# Recognizing a Mixed Polar and Nonpolar Surface on a Metallo-Hydrolase

Exposed leucine and phenylalanine side chains lie close to charged and hydrogen-bonding groups at this site on an MBL fold metallo-hydrolase from Deferribacterales. A binder must cover the nonpolar surface while compensating any polar group that it strips of water. The candidate here is a helical minibinder of 69 residues. All structures and binding effects described are computed predictions, not measurements.

Target sequence: MKLEHMVVRPLFVNCFFLSDDEGNLVIFDPGGDADLIINKIETENLKPKMILNTHGHFDHIGAVSELKEKYNIPFYIHKDDEFLLGQSRNHAALFGAEPAPVPTADRYVKDGDEIEFGGGKIKVLHTPGHTPGGVCYFIERVNAVITGDTLFCEGVGRSDFPYADHSQLIEGIAHKLLTLDDSVTVHPGHEEFSTIGWEKNNNPYLKRL

Starting binder: MELTVEEYTEIFRDIVENGSKSDDMPEILDEAVSFFLREYRRTRNKQVGLQLQAIQIVATEYRRELAKQ

Predicted complex (target, then binder):
């Protein structure tokens, strides 16, 4: 089982690819560059099975509709972020991105869900506060957690949106993420990777925990 | 494509006025300002600089209109 990433435009989101030994694929946060994502899938003979999103902001969903249509696969998101999907076209246009059809959620994830893949499980951790439906995906088989815009290397998600809640975000990080093993690798929606242990000791937003 | 600041401003106004209403539009516009500022500093591209000026105008107008409500 292998976890890879591609940085996608317009806002340089880390799009993640979890593949098993048979080439079955889970795609996380395909935020844009659908053509580059498709080229990777076709060149490597991968078999997409589903799209799992961490949250509903426009820069994390820009390729969802095209990938759903091409591969006939379901798109999963937490129900509390569904309202963001309808706003995404206008928001993306303000950054010069081409219009994409608004994606429709096919299924919802919720806290504690376990999605079977490649002989292991993808565990859903609801960590609201950046958005109401923000989730992290914990993948024990690769010792990694995909955190979207909840936890960054030495940062946390912005929480100035009207639907955001900074205290809720910090509490979710403390209870859902910092309780994972220190060696677990943090795979954020943007920028560099780190570990749970590193963030416990070095993240300035978590010092009062 | 070479546009004027006035042409970019109308494009951004149309996006804001004709799109779905969203309560987070002020925060999204502030993020767009920050994005074009970083891109202009990185590239020194003239067209990116005009986009920055235009999105600053639209962001200011939007917050001003909200304050009247």
């Amino acid at each position: 089982m292998k976890l890879e990433h591609m940085v996608v435009r317009p806002l340089f989101v880390n799009c993640f690819f979890l593949s098993d030994d048979e080439g079955n694929l889970v795609i996380f946060d395909p935020g844009g560059d659908a053509d580059l994502i498709i080229n990777k899938i076709e060149t490597e003979n991968l078999k997409p099975k589903m799209i799992l999103n961490t949250h509903g902001h426009f820069d994390h969903i820009g390729a969802v509709s095209e990938l759903k249509e091409k591969y006939n696969i379901p798109f999963y998101i937490h129900k509390d972020d569904e309202f963001l999907l309808g706003q995404s076209r206008n928001h993306a246009a303000l950054f010069g991105a081409e219009p994409a059809p608004v994606p429709t959620a096919d299924r919802y994830v919720k806290d504690g869900d376990e999605i079977e893949f490649g002989g292991g499980k993808i565990k859903v951790l609801h960590t609201p506060g950046h958005t109401p439906g923000g989730v992290c995906y914990f993948i024990e088989r690769v010792n990694a957690v995909i955190t979207g815009d909840t936890l960054f290397c030495e940062g946390v998600g912005r929480s100035d949106f009207p639907y955001a809640d900074h205290s809720q975000l910090i509490e979710g990080i403390a209870h859902k993420l910092l309780t994972l093993d220190d060696s677990v690798t943090v795979h954020p929606g943007h920028e560099e990777f780190s570990t749970i242990g590193w963030e416990k000791n070095n993240n300035p937003y978590l010092k009062r925990l | 494509m070479e546009l004027t600041v006035e042409e970019y401003t109308e494009i951004f106004r149309d996006i804001v006025e004709n799109g779905s209403k969203s309560d987070d539009m002020p925060e999204i516009l502030d993020e767009a300002v920050s994005f074009f500022l970083r891109e202009y500093r990185r590239t020194r591209n003239k067209q990116v600089g005009l986009q920055l000026q235009a999105i600053q105008i639209v962001a200011t107008e939007y917050r001003r209109e909200l304050a009247k409500q």

At the start, the binder's first helix lies against target N90, A93 and L94, and the following loop reaches Q87, H91, P162 and Y163. Its second helix meets target L11, H91, L94, F95, R158, D160 and F161. Each mutant is made from, and compared with, the best design so far, called the reference.

## 1. F35->Y

The change F35->Y, in the binder's second helix, is expected to hurt greatly. F35 rests against target L11 and F95, whereas the mutant cannot be placed reliably on the target. Tyrosine adds only a hydroxyl, which may lack room or a hydrogen-bond partner among these nonpolar neighbours.

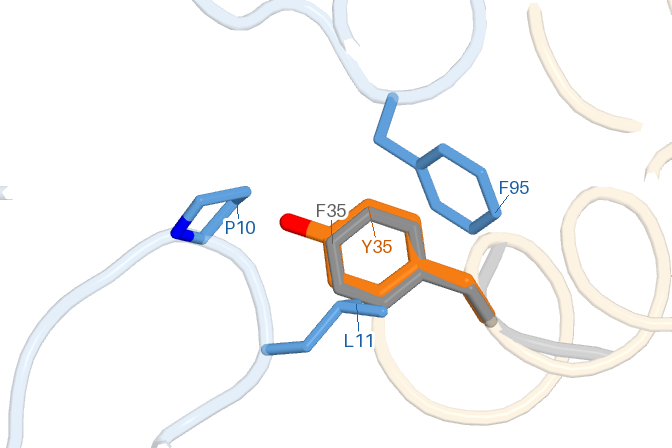
F35->Y is overlaid on the reference pose near target P10, L11 and F95, with the old side chain gray, the new one orange and target residues blue. The close-ups each come from a single predicted structure, whose polar contacts are dashed; the text goes by what most predictions agree on, which may be fewer bonds.

## 2. E31->M

With E31->M in the second helix, the modelled interface improves markedly. Glutamate touches target F95 and forms a salt bridge with R158. Methionine gives up that ion pair and settles among target F58, F95 and F161. A flexible, uncharged chain probably suits these three rings better than a carboxylate, which is costly to bury. This mutant becomes the reference.

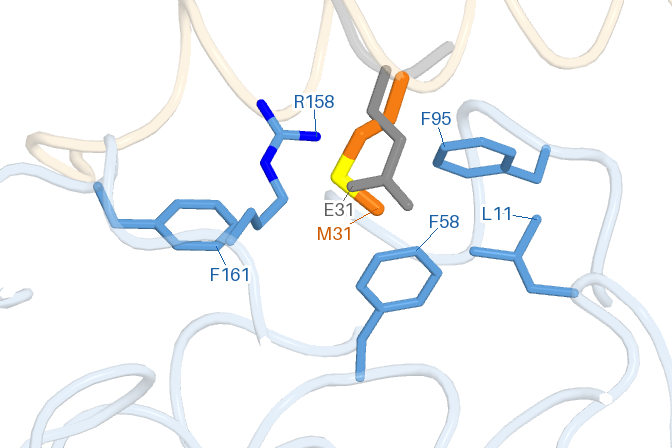
E31->M is shown with target L11, F58, F95, R158 and F161.

## 3. L29->K and M31->Y

Pairing L29->K with M31->Y, both in the second helix, makes the modelled interface deteriorate sharply. In the reference, L29 touches target L94 and M31 meets the three phenylalanines; the mutant has no dependable pose. Either a charge beside L94 or a rigid ring in the aromatic cluster could be responsible.

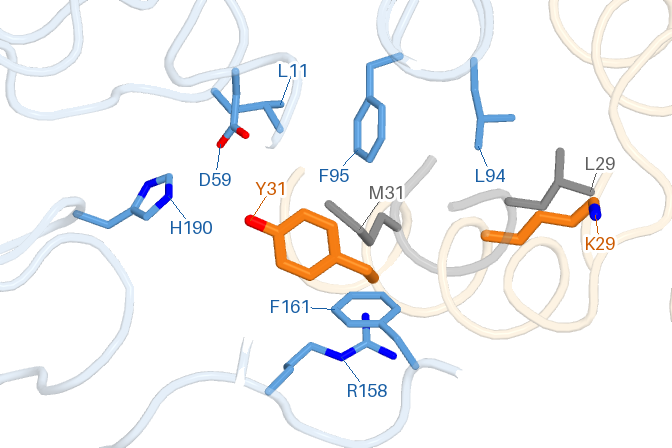
L29->K and M31->Y appear with target residues including L94, F95, R158 and F161.

## 4. E27->Q

The second-helix change E27->Q is expected to make little difference. Glutamine keeps the contacts with target D160 and F161 and adds a hydrogen bond to the D160 backbone. Removing a negative charge beside an aspartate looks attractive, but it brings no clear gain here, and the reference keeps E27.

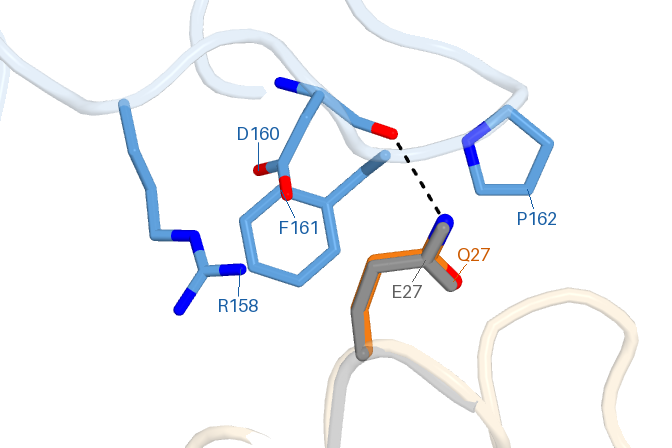
E27->Q is drawn beside target R158, D160, F161 and P162.

## 5. F12->L and G19->Q

Together, F12->L and G19->Q in the binder's first helix are expected to hurt substantially. Leucine still reaches target L94, and glutamine lies against target N90, which glycine only grazes. These contacts do not explain the loss, and neither change can be blamed alone.

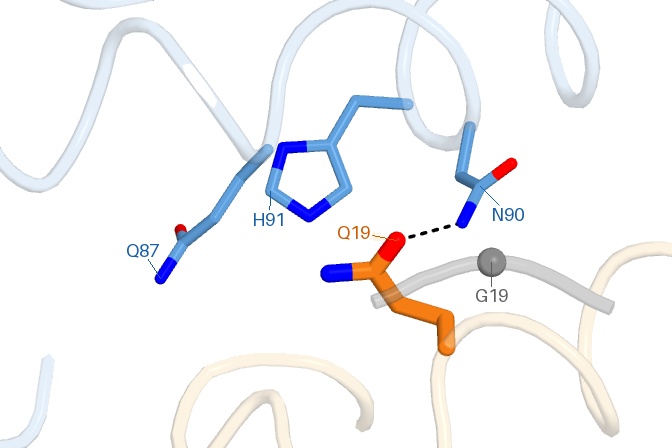
G19->Q is shown near target Q87, N90 and H91.

## 6. G19->L

When G19->L is made alone, the modelled interface deteriorates severely. Leucine gains contact with target N90, but binder M31 loses touch with target F95. A larger residue at position 19 may nudge the binder out of register, an inference also consistent with the glutamine mutant.

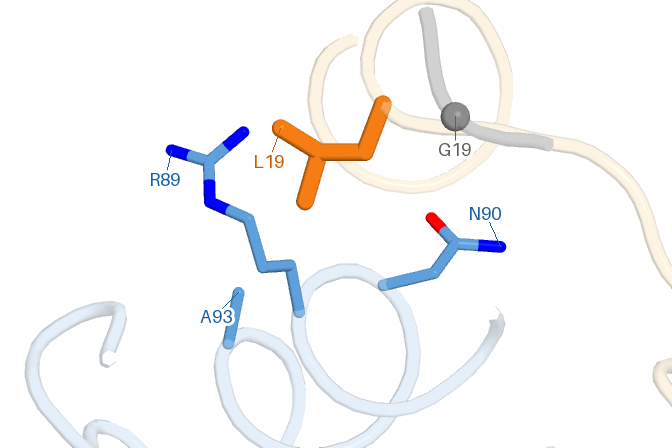
G19->L appears alongside target R89, N90 and A93.

## 7. S22->F and E27->Q

Combining S22->F in the loop with E27->Q is expected to help. Serine touches target Q87 and hydrogen-bonds to H91; phenylalanine trades that bond for broader packing across Q87, N90 and H91. Q27 again bonds to the backbone of target D160. Binder D24 gains hydrogen bonds to target Q87 and H91 relative to the reference, and binder A32 replaces L29 against target L94.

Since E27->Q alone is neutral, the ring probably supplies the gain, possibly with help from Q27. Both changes enter the reference.

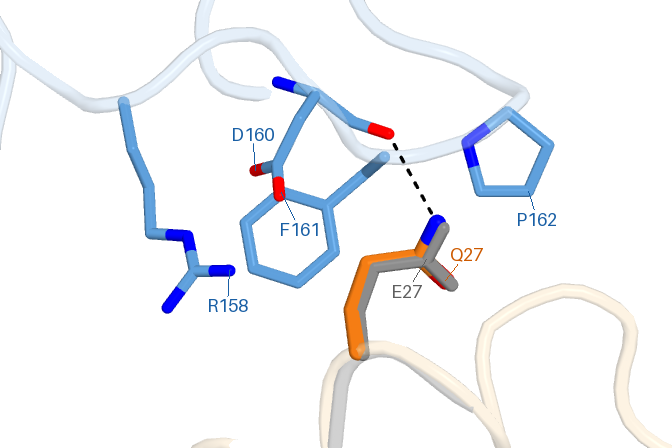
E27->Q is shown in this mutant with target R158, D160, F161 and P162.

## 8. F35->I

After F35->I, the modelled interface deteriorates greatly. Isoleucine keeps target L11 but exchanges target F95 for target F12. Distant contacts shift too: binder F22 leaves target H91, D23 leaves target P162, and Q27 loses its bond to the target backbone. The shorter, branched side chain seems to reseat the binder, and new contacts by binder I28 and F36 do not compensate.

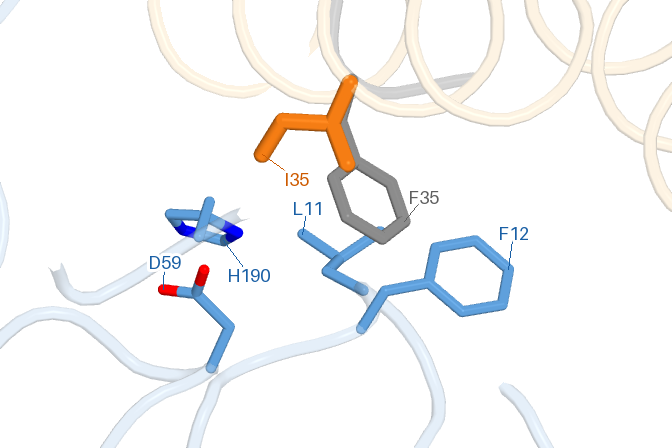
F35->I is drawn with target L11, F12, D59 and H190, with the reference overlaid on the mutant's pose.

## 9. I28->H

In the second helix, I28->H is expected to hurt badly. Isoleucine lies against target H91, and with histidine no convincing bound arrangement emerges. A polar, flat ring may be a poor substitute for aliphatic packing here.

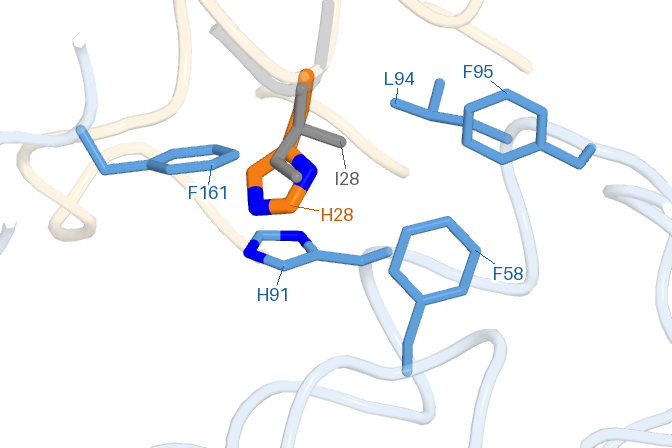
I28->H is overlaid on the reference pose among target F58, H91, L94, F95 and F161.

## 10. D24->L and E39->D

With D24->L in the loop and E39->D in the second helix, the modelled interface deteriorates steeply. D24 hydrogen-bonds to target Q87, H91 and Y163 and rests against P162 and Y163, while E39 merely brushes target F12. The mutant's placement is uncertain. Leucine's side chain cannot form those bonds, making it the likelier cause, although the changes are not tested separately.

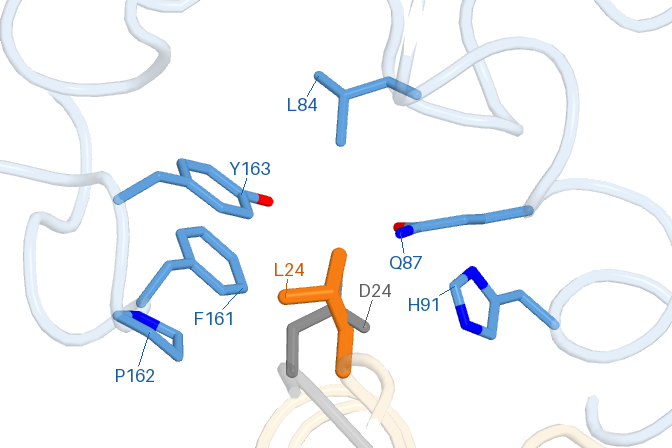
D24->L is shown with target residues including Q87, H91, P162 and Y163.

## 11. I28->S

The change I28->S is expected to hurt severely. Isoleucine's packing against target H91 gives way to a model with no trustworthy pose. Serine is small and histidine is large, so their shared polarity is a plausible reason why both fare poorly.

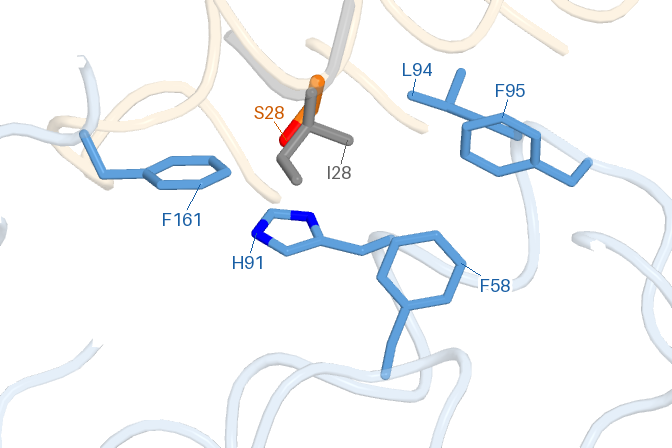
I28->S is overlaid on the reference pose beside target F58, H91, L94, F95 and F161.

## 12. F22->A and M31->Y

Making F22->A and M31->Y together causes a large deterioration in the modelled interface. Alanine retains target Q87 but loses N90 and H91. Tyrosine keeps target F95 and reaches L11, but gives up F58 and F161. A new backbone hydrogen bond links binder N18 to target N90, while D24 loses its bond to Q87 and A32 leaves L94. Both changed positions shed packing partners, so either may contribute.

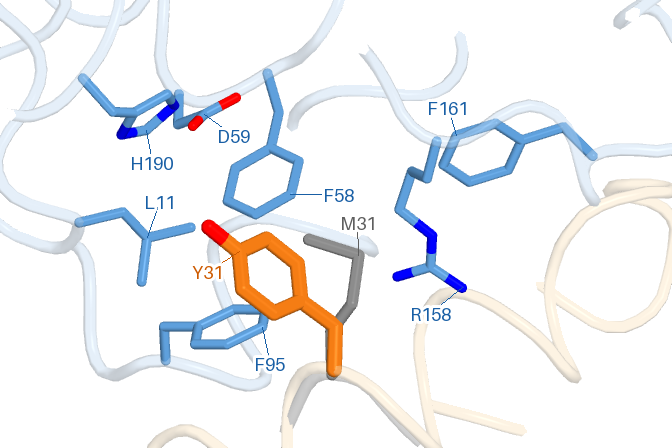
M31->Y appears with target residues including L11, F58, F95 and F161.

## 13. M25->V

Near the start of the second helix, M25->V is expected to hurt. Methionine reaches target L94, whereas valine makes no persistent contact, presumably because it is too short. Elsewhere, binder I15, L29 and F36 gain interactions while F22, D24 and M31 each lose one. The reference keeps M25.

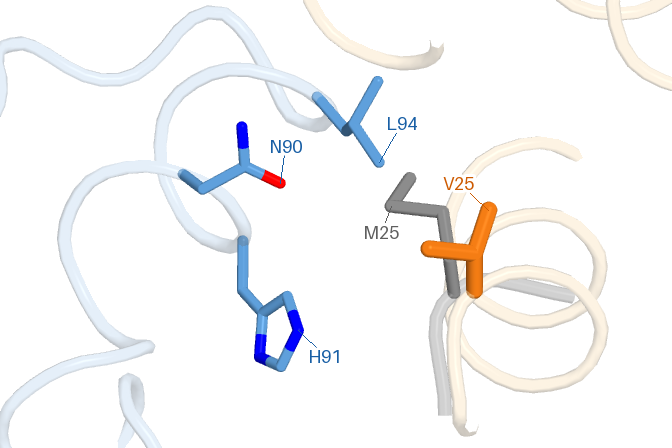
M25->V is drawn near target N90, H91 and L94.

## 14. A32->P

With A32->P, the modelled interface deteriorates drastically. Alanine tucks against target L94 and F95, but the mutant finds no reliable position. Proline lacks the backbone NH needed within a helix, so it probably distorts the segment that carries much of the interface.

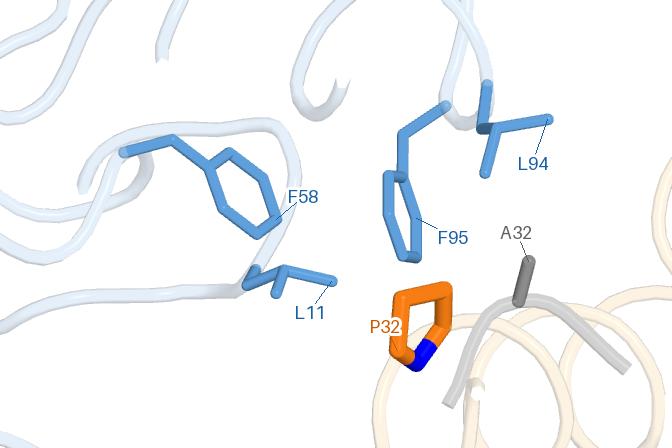
A32->P is overlaid on the reference pose with target L11, F58, L94 and F95.

## 15. I28->M

The change I28->M is expected to help. Methionine preserves the contact with target H91 and extends to F161. Binder I15 gains a backbone hydrogen bond to target N90, L29 meets L94, and F36 meets F95. Meanwhile F22 loses target H91, D24 its bond to Q87, and M31 its contact with F58.

The same secondary shifts accompany M25->V, with the opposite outcome, so the longer nonpolar reach of M28 is the likelier source of the gain. This mutant becomes the reference.

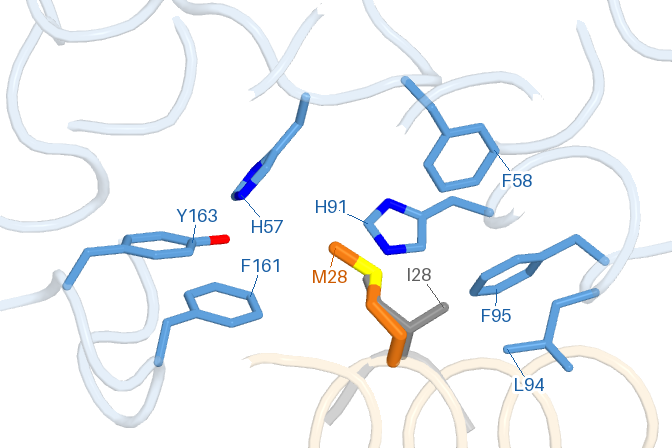
I28->M is shown among target residues including F58, H91, F95 and F161.

## The resulting design

The best design overall carries S22->F, E27->Q, I28->M and E31->M. Its modelled interface is greatly improved over the start and is predicted with confidence.

Final binder: MELTVEEYTEIFRDIVENGSKFDDMPQMLDMAVSFFLREYRRTRNKQVGLQLQAIQIVATEYRRELAKQ

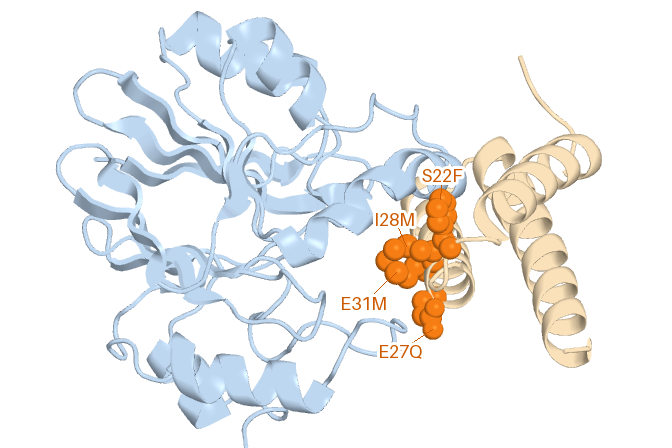
The whole complex shows the target in pale blue and the binder in pale orange, with side chains that differ from the start as orange spheres.

## What this target wants from a binder

The predictions favor an unbroken second helix presenting a nonpolar face to target L11, H91, L94, F95 and F161. Flexible methionines suit binder positions 28 and 31, where they end up sharing target F161. Position 32 suits alanine, and position 35 prefers phenylalanine to tyrosine or isoleucine. Methionine is favored over valine at 25, and binder F12, I15, L29 and I55 help to surround target L94.

Along the polar rim, the models favor an aromatic ring at binder position 22, against target Q87 and N90, and retain an aspartate at 24 that hydrogen-bonds to target H91 and Y163. Glutamine at 27 reaches the backbone of target D160 but offers no predicted benefit alone.

The predictions argue against polar residues at 28, leucine in place of G19, and proline at 32. Tyrosine at 31, lysine at 29 and leucine at 24 also look unfavorable, though they appear only in paired changes.